Side-chain swaps in an antibody Fv against a hemerythrin-like protein

The target was a hemerythrin-like domain-containing protein from Rhizobiaceae.

Target sequence: MDHLALIEEHLAAAERHVADGERHVAHQREIVAKLEGNGSDTATARQLLSTFEEALAWHIADRDRLIREKLDAIR

Starting Fv, with heavy (HC) and light (LC) chains each numbered sequentially: VH: EVQLVESGGGLVQPGGSLRLSCAASGFNVLNHKMHWVRQAPGKGLEWVAAIFKFFGWTYYADSVKGRFTISADTSKNTAYLQMNSLRAEDTAVYYCSRGSFPKGFGVWGQGTLVTVSS VL: DIQMTQSPSSLSASVGDRVTITCRASQDNSLPVAWYQQKPGKAPKLLIYSDDKLESGVPSRFSGSRSGTDFTLTISSLQPEDFATYYCQQSSPRGTTFGQGTKVEIK

In silico complex, binder last:
């Protein structure tokens, strides 16, 4: 119970982080697209997008690993 | 140029408190995961805490949970480590670092010494 | 939860030697490992990230590899400036774990 409960707690946090990251990446992509459409400089906005994409990828990998750990724990 | 500068170390009695600062330049602490890593004299590296300020996420090693609080002030571009209920085993050089997925910890400060002694 | 067991804890070598340092993770996972060099009185310096990627400005004599839970740092031809302590690190979003270090000393 303690081990599975800890995995489930971490998985819930990872799912929140993925959802947050997906939301921020989508919003930042809209900002970049708007700046491009206006002919504005996009360098700073693209740097932020890259940072958010890297964070999202990390959290997706963590969620997927925790799903595997949960499945292993209930087997 | 990307730089991190720690400050606030010193001598403190057991049970005391101390606040460390990590001033950043060349990037915005809001948008990067920031870490504290400590090294006891003659010992290895021990990760302590991390903050990703934009998301409001904080993480702590078990050895410091409930005693230490990591925070950041974006207007000063500075991360902090509030250390309470200090113990002798907290004696170390404290480094701040910026970690980037997938690149690990590529930027480090010079460290600040914390000595917890009677 | 993750523990990194580094071996050896120290070694003596001569300039020109091939040096191999190993870390073993307590869990078989896909989390990345990085390697750091630290000289006395200095902050650690990132050498290798994502198991086998060379950090910018790091000499090509440094390389990293992964086999299951075993991670290896290799210095192909040891130079005078390579006498230092080396640390492995495995990271997760919740925290990170360093190995205990390997001191490389002049023979």
């Amino acid at each position: 119970m303690d081990h599975l409960a800890l995995i489930e707690e971490h998985l819930a946090a990872a799912e929140r982080h993925v959802a947050d990251g997906e939301r921020h990446v989508a919003h930042q992509r809209e900002i970049v697209a708007k700046l491009e459409g206006n002919g504005s400089d996009t360098a700073t906005a693209r740097q932020l997008l890259s940072t958010f994409e890297e964070a999202l990828a990390w959290h997706i990998a963590d969620r997927d690993r925790l799903i595997r750990e949960k499945l292993d724990a209930i087997r | 140029e990307v730089q991190l500068v720690e400050s606030g170390g010193g001598l403190v009695q057991p049970g005391g408190s101390l606040r460390l600062s990590c001033a950043a330049s060349g990037f915005n602490v809001l948008n990067h995961k920031m870490h504290w890593v400590r090294q006891a004299p003659g010992k290895g590296l021990e990760w302590v805490a991390a903050i990703f300020k934009f998301f409001g996420w904080t993480y702590y090693a078990d050895s410091v949970k409930g005693r230490f609080t990591i925070s950041a002030d974006t207007s000063k571009n500075t991360a902090y480590l509030q250390m309470n209920s200090l113990r002798a085993e907290d004696t170390a050089v404290y480094y701040c670092s910026r970690g980037s997925f997938p690149k690990g910890f590529g930027v480090w400060g010079q460290g600040t010494l914390v000595t917890v002694s009677s | 939860d993750i523990q990194m067991t580094q071996s050896p804890s120290s070694l003596s070598a001569s300039v020109g030697d091939r040096v191999t340092i190993t870390c073993r993770a307590s869990q078989d996972n896909s989390l990345p490992v990085a390697w750091y060099q630290q000289k006395p009185g200095k902050a650690p310096k990132l050498l290798i990230y994502s198991d086998d990627k060379l950090e910018s400005g790091v000499p090509s004599r440094f390389s990293g590899s992964r086999s299951g839970t075993d991670f290896t740092l290799t210095i192909s031809s040891l130079q005078p400036e390579d006498f230092a302590t080396y640390y492995c690190q495995q990271s997760s979003p919740r925290g990170t774990t360093f190995g205990q270090g390997t001191k490389v000393e002049i023979k």

All structures and outcomes here came from comparing computed models of the complex, and none was measured.

The first variant was HC F52I + HC F101Y, in CDR-H2 and CDR-H3. Neither phenylalanine had assignable contacts, because the starting design had no reliable docking position. The pair was predicted to be neutral and was not kept. HC Ile52 grazed target His59, while HC Tyr101 lay against target Trp58 and hydrogen-bonded to it through the backbone, with another hydrogen bond to Arg65. These plausible contacts brought no overall gain.

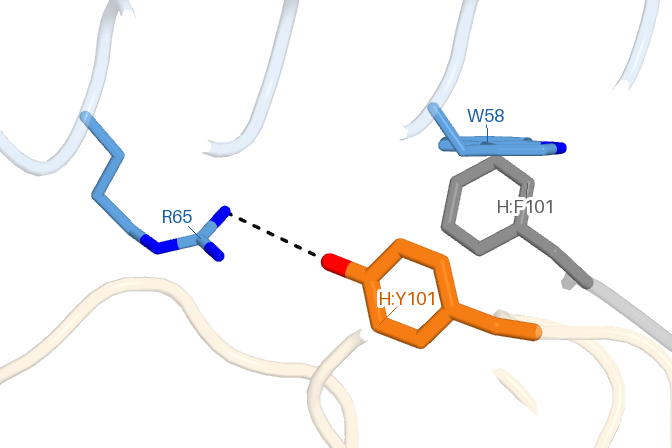
HC F101Y by target Trp58 and Arg65, with the old binder laid onto the new pose, the old side chain gray, the new one orange and target residues blue. Each close-up shows one of several predicted models, with close polar atoms joined by dashes; some don't hold up in repeat predictions, and the text doesn't count them.

LC P32I replaced a CDR-L1 proline that likewise had no known partner. Computed binding stayed about level with the start. The Fv still found no settled position, so there were no contacts to interpret.

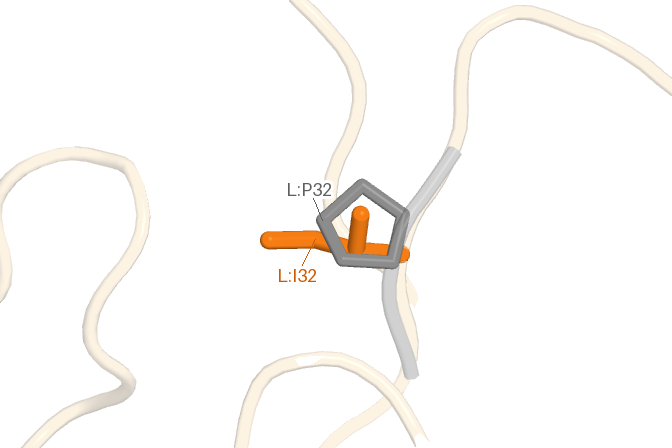
LC P32I, with the old binder overlaid and no target residue near enough to draw.

HC N31Y + HC F55Y put tyrosines into CDR-H1 and CDR-H2, again at positions without established contacts. This variant ranked lower than the start. Its placement was also uncertain, leaving the loss unexplained.

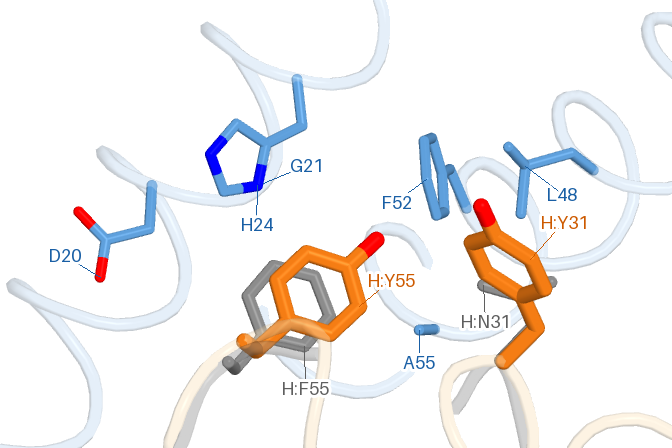
HC N31Y + HC F55Y with target Asp20, Gly21, His24, Leu48, Phe52 and Ala55.

HC Y59T removed a CDR-H2 ring whose partners were unknown. The swap was predicted to be neutral, and the threonine made no consistent contact with the target. The starting design remained the running best.

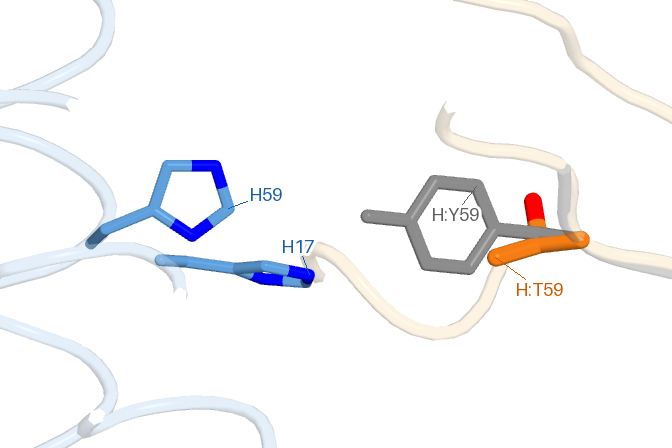
HC Y59T near target His17 and His59.

HC N31F + HC F52W enlarged two side chains of that still unplaced design. Computed binding went up sharply, and the variant became the running best. HC Phe31 rested on target Gln47 and Leu48, and HC Trp52 covered Thr51, Glu54, Ala55 and Trp58. These residues run along one helical face, where the small Ala55 probably leaves room for a broad indole. Together the rings seem to have anchored the Fv, though their separate shares are unknown.

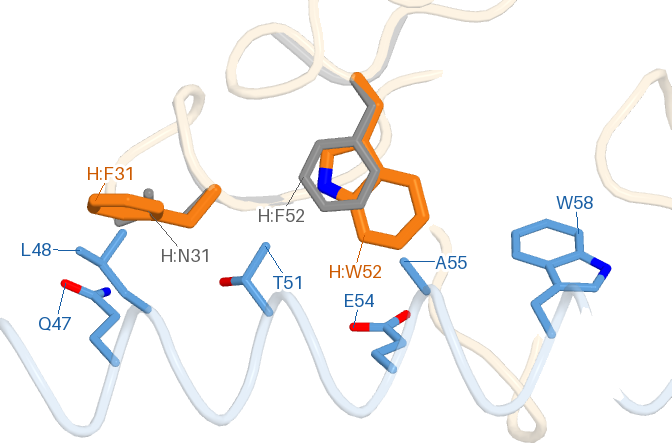
HC N31F + HC F52W against target Gln47, Leu48, Thr51, Glu54, Ala55 and Trp58, with the old binder overlaid.

On this new background came HC F101M + LC L31H. HC Phe101 had contacted target Ala57, Trp58 and Ala61 and made a backbone hydrogen bond to Glu54, while LC Leu31, in CDR-L1, had touched Ala61 and Arg65. The pair was predicted to destabilize the complex severely. The methionine met Ala55 and Trp58, and the histidine hydrogen-bonded to Trp58 and Arg65, but the Fv shifted, with HC Phe31 leaving target Gln47 and HC Trp52 leaving Glu54. A flexible methionine may hold this position less well than a flat ring, although either swap could have caused the slip.

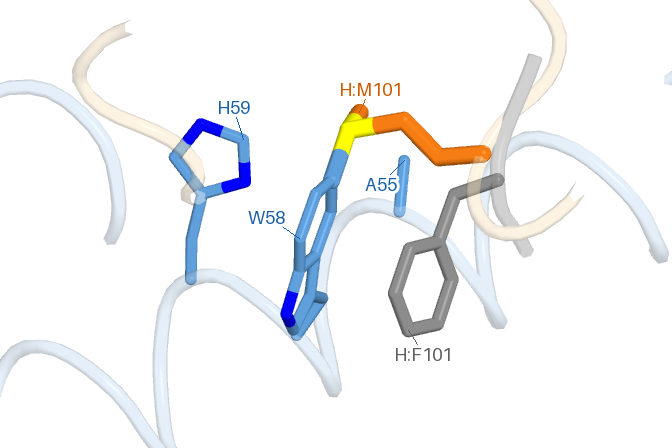
HC F101M by target Ala55, Trp58 and His59, with the old binder overlaid.

LC S91A took the hydroxyl off a CDR-L3 serine that only brushed target Trp58. It ranked lower than the running best. The alanine packed against Trp58, but HC Lys33 lost its contact with that ring, so the apparent gain may have cost a more useful interaction.

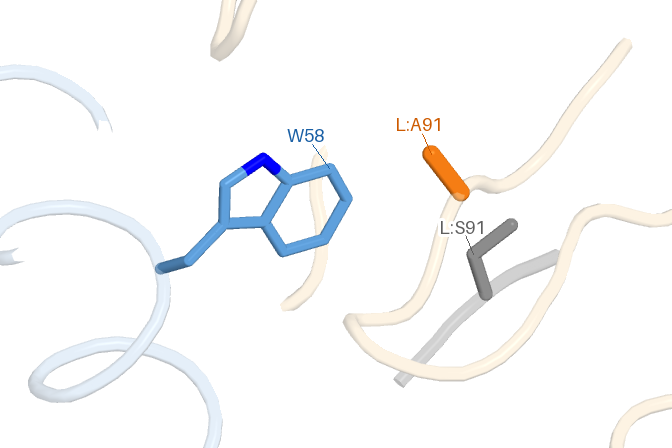
LC S91A beside target Trp58.

Next door, LC S92P replaced a serine in glancing contact with target Trp58, Asp62 and Arg65. Computed binding went down. The proline only skimmed Trp58 and Arg65, and although backbone hydrogen bonds appeared elsewhere, LC Arg94 lost its salt bridge to target Asp62. A second proline directly before LC Pro93 probably constrained the loop unfavorably.

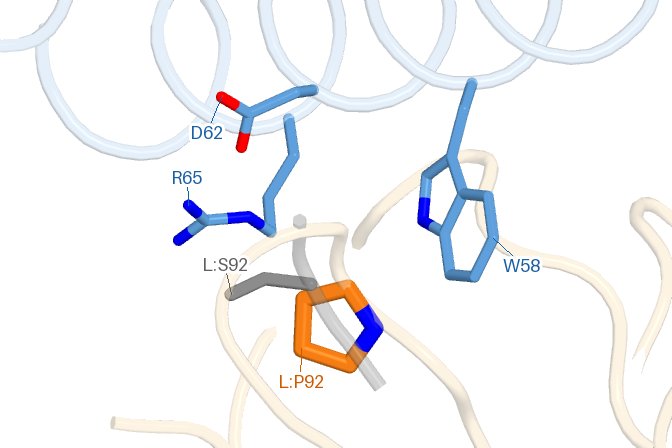
LC S92P with target Trp58, Asp62 and Arg65.

LC P93H altered that existing proline, which sat against target Trp58, His59 and Asp62. The ranking hardly moved, and the proline was retained. The histidine touched only Trp58, and HC Trp57 came away from target His17. A new backbone hydrogen bond between LC Asp28 and target Arg68 may have offset the lost packing.

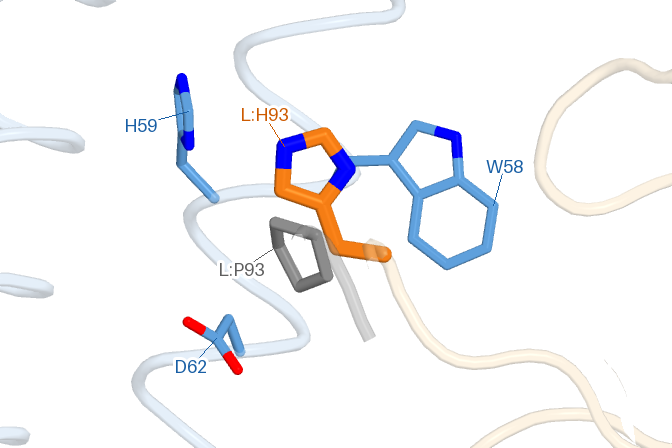
LC P93H with target Trp58, His59 and Asp62.

HC W57T + LC S92T combined removal of a CDR-H2 indole lying on target His17, Ala55 and His59 with another change to the lightly engaged serine. The combination was predicted to be neutral. HC Thr57 had no lasting partner, and LC Thr92 kept the serine's faint contacts. Either the indole contributed little, or its loss was balanced by other changes, such as a new hydrogen bond from LC Gln27 to target Arg65.

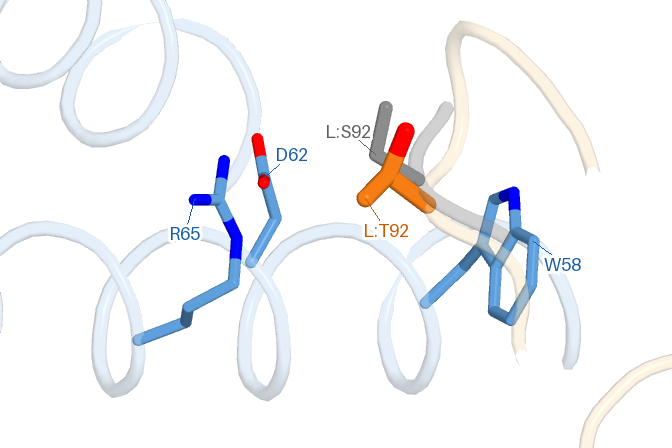
LC S92T with target Trp58, Asp62 and Arg65.

HC F54D + LC S92N changed the same serine along with a CDR-H2 phenylalanine that contacted target Leu48 and Phe52. This variant ranked far lower, and the Fv no longer docked with any confidence. A carboxylate against two hydrophobic residues would be costly to desolvate, which makes the aspartate the likelier cause, but the asparagine cannot be cleared.

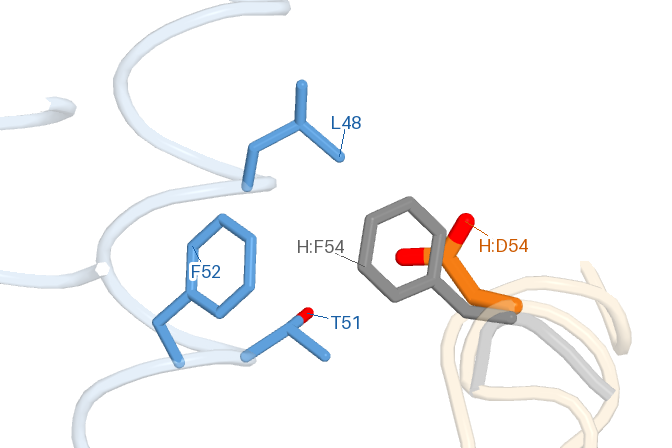
HC F54D near target Leu48, Thr51 and Phe52, with the variant laid onto the earlier pose.

HC F54I exchanged that same ring over target Leu48 and Phe52 for a branched aliphatic group. It was predicted to stabilize the complex and was carried forward as the running best. The isoleucine touched only Leu48, but HC Phe31 gained a backbone hydrogen bond to target Thr51. A smaller side chain that was still hydrophobic probably let the neighboring loop settle closer.

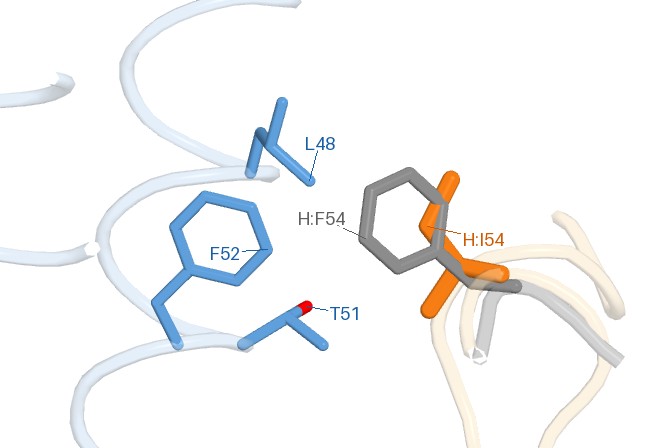
HC F54I with target Leu48, Thr51 and Phe52.

HC S100R + LC L31H replaced a CDR-H3 serine at the edge of target Glu54 and the leucine on Ala61 and Arg65. Computed binding was essentially unchanged, so neither swap was kept. The arginine formed no salt bridge with Glu54, while the histidine preserved the leucine's packing, reached Asp62 and hydrogen-bonded to Arg65. Its tolerance here suggests that HC F101M was the main problem in the earlier pairing.

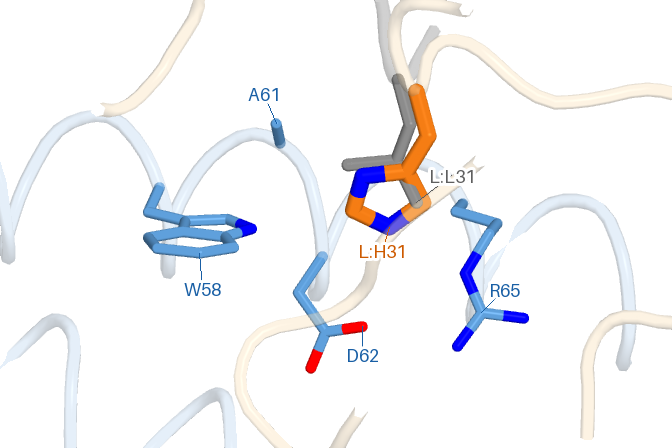
LC L31H with target Trp58, Ala61, Asp62 and Arg65.

LC Q27N shortened a CDR-L1 glutamine that leaned on target Glu69. The result ranked alongside the running best. The asparagine kept that contact and added a hydrogen bond to Glu69, which was perhaps worth little at a site where water could compete.

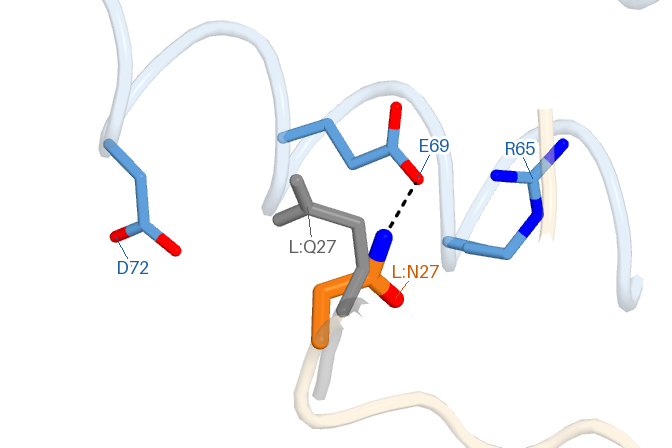
LC Q27N with target Arg65, Glu69 and Asp72.

HC F101V + LC Q27H changed that glutamine beside target Glu69 and the phenylalanine spanning Glu54, Ala57, Trp58 and Ala61. Computed binding fell steeply. The valine reached only Trp58, the histidine had no stable partner, and HC Trp52 lost target Thr51 and Glu54. Both variants that removed the ring at HC 101 had now dislodged HC Trp52 from Glu54, suggesting that the ring holds the heavy chain in register, though neither isolated the effect.

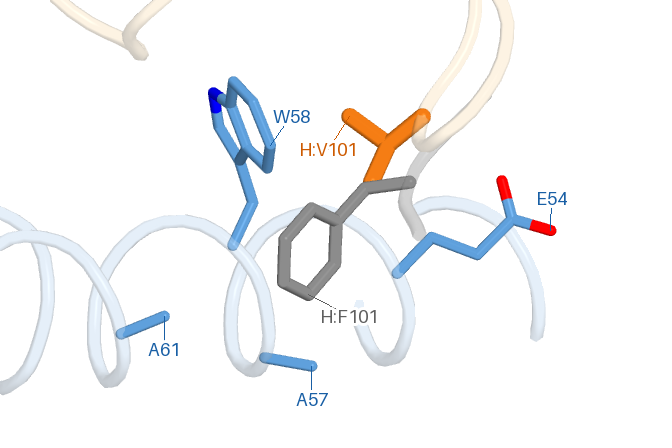
HC F101V with target Glu54, Ala57, Trp58 and Ala61.

LC S92V returned to the serine grazing target Trp58, Asp62 and Arg65. Predicted to be beneficial, it joined the running best. The valine packed against Arg65, plausibly along the arginine's aliphatic stem. A small apolar group without proline's backbone restriction seems to suit this spot. The similarly shaped but more polar threonine had shown no gain, albeit alongside a second swap.

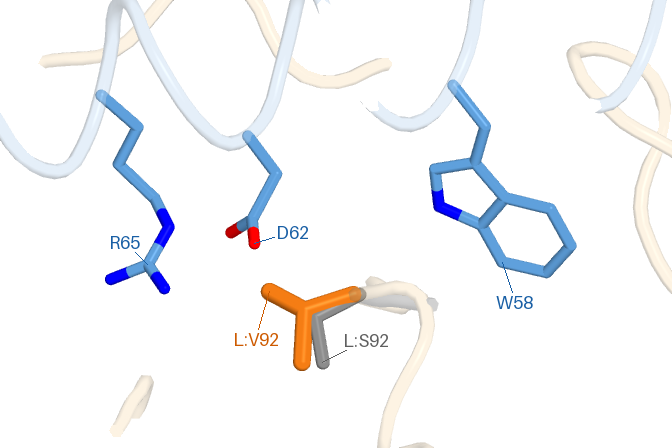
LC S92V with target Trp58, Asp62 and Arg65.

LC L31E + LC R94G replaced the leucine on target Ala61 and Arg65 and a CDR-L3 arginine that touched His10 and formed a salt bridge with Asp62, despite lying near the positive Arg65. The pair was predicted to be strongly deleterious. The glutamate paired with Arg65 but also sat close to Asp62, and the glycine made no persistent contact. Target Asp62 had thus lost a countercharge and gained a repulsive neighbor, which probably outweighed the new salt bridge.

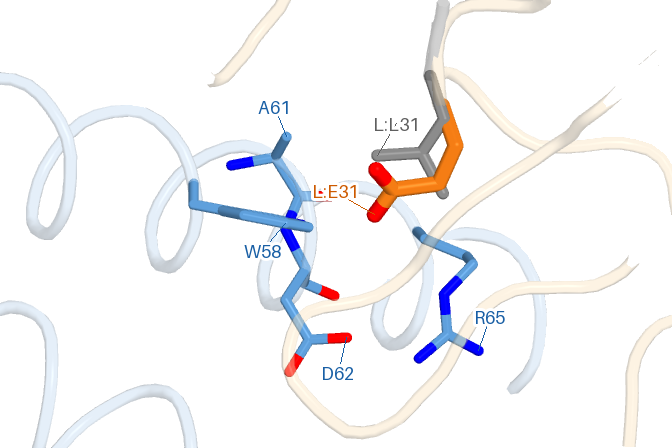
LC L31E with target Trp58, Ala61, Asp62 and Arg65.

LC P93Q revisited the proline on target Trp58, His59 and Asp62. The variant ranked lower and was set aside. The glutamine kept Trp58 and hydrogen-bonded to His59, but HC Lys33, HC Trp57 and LC Ile2 each lost a target contact. Loosened packing may be responsible, yet histidine had caused similar losses without penalty, so the contacts explain this only partly.

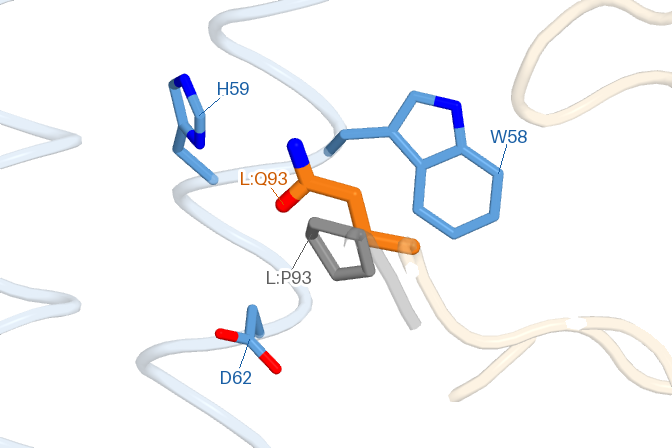
LC P93Q with target Trp58, His59 and Asp62.

The best design overall carried HC N31F + HC F52W + HC F54I + LC S92V. It ranked far higher than the start and had a confidently predicted interface.

Final sequence: VH: EVQLVESGGGLVQPGGSLRLSCAASGFNVLFHKMHWVRQAPGKGLEWVAAIWKIFGWTYYADSVKGRFTISADTSKNTAYLQMNSLRAEDTAVYYCSRGSFPKGFGVWGQGTLVTVSS VL: DIQMTQSPSSLSASVGDRVTITCRASQDNSLPVAWYQQKPGKAPKLLIYSDDKLESGVPSRFSGSRSGTDFTLTISSLQPEDFATYYCQQSVPRGTTFGQGTKVEIK

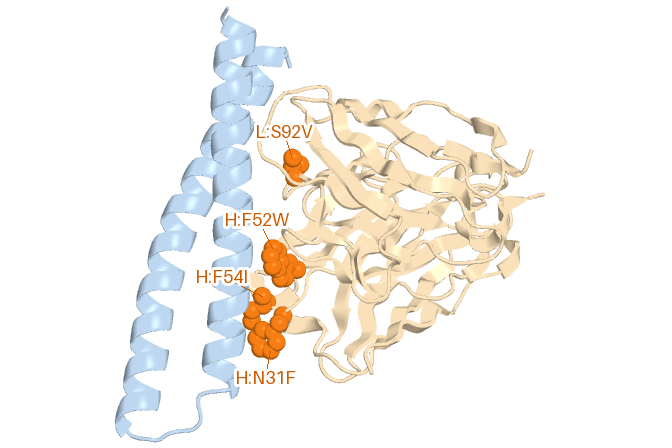
The final complex, with the target pale blue, the binder pale orange and the side chains changed from the start as orange spheres.

For this target, the predictions favor hydrophobic cover along the helix from Gln47 to Trp58. That means aromatics at HC 31 and HC 52, phenylalanine and tryptophan having succeeded as a pair, and a compact apolar residue at HC 54 against target Leu48. They also favor keeping the ring at HC 101 on target Ala57 and Trp58, which is further contacted by HC Lys33 and LC Pro93. Around target Asp62 and Arg65, the preferred arrangement was valine at LC 92, serine at LC 91, an uncharged residue at LC 31 and arginine at LC 94.

Proline at LC 92, alanine at LC 91 and glutamine at LC 93 were each disfavored alone. Paired swaps also argue against acids at HC 54 or LC 31, methionine or valine at HC 101, and losing the salt bridge to target Asp62. An extra hydrogen bond did not by itself ensure higher predicted binding, especially when the surrounding packing suffered.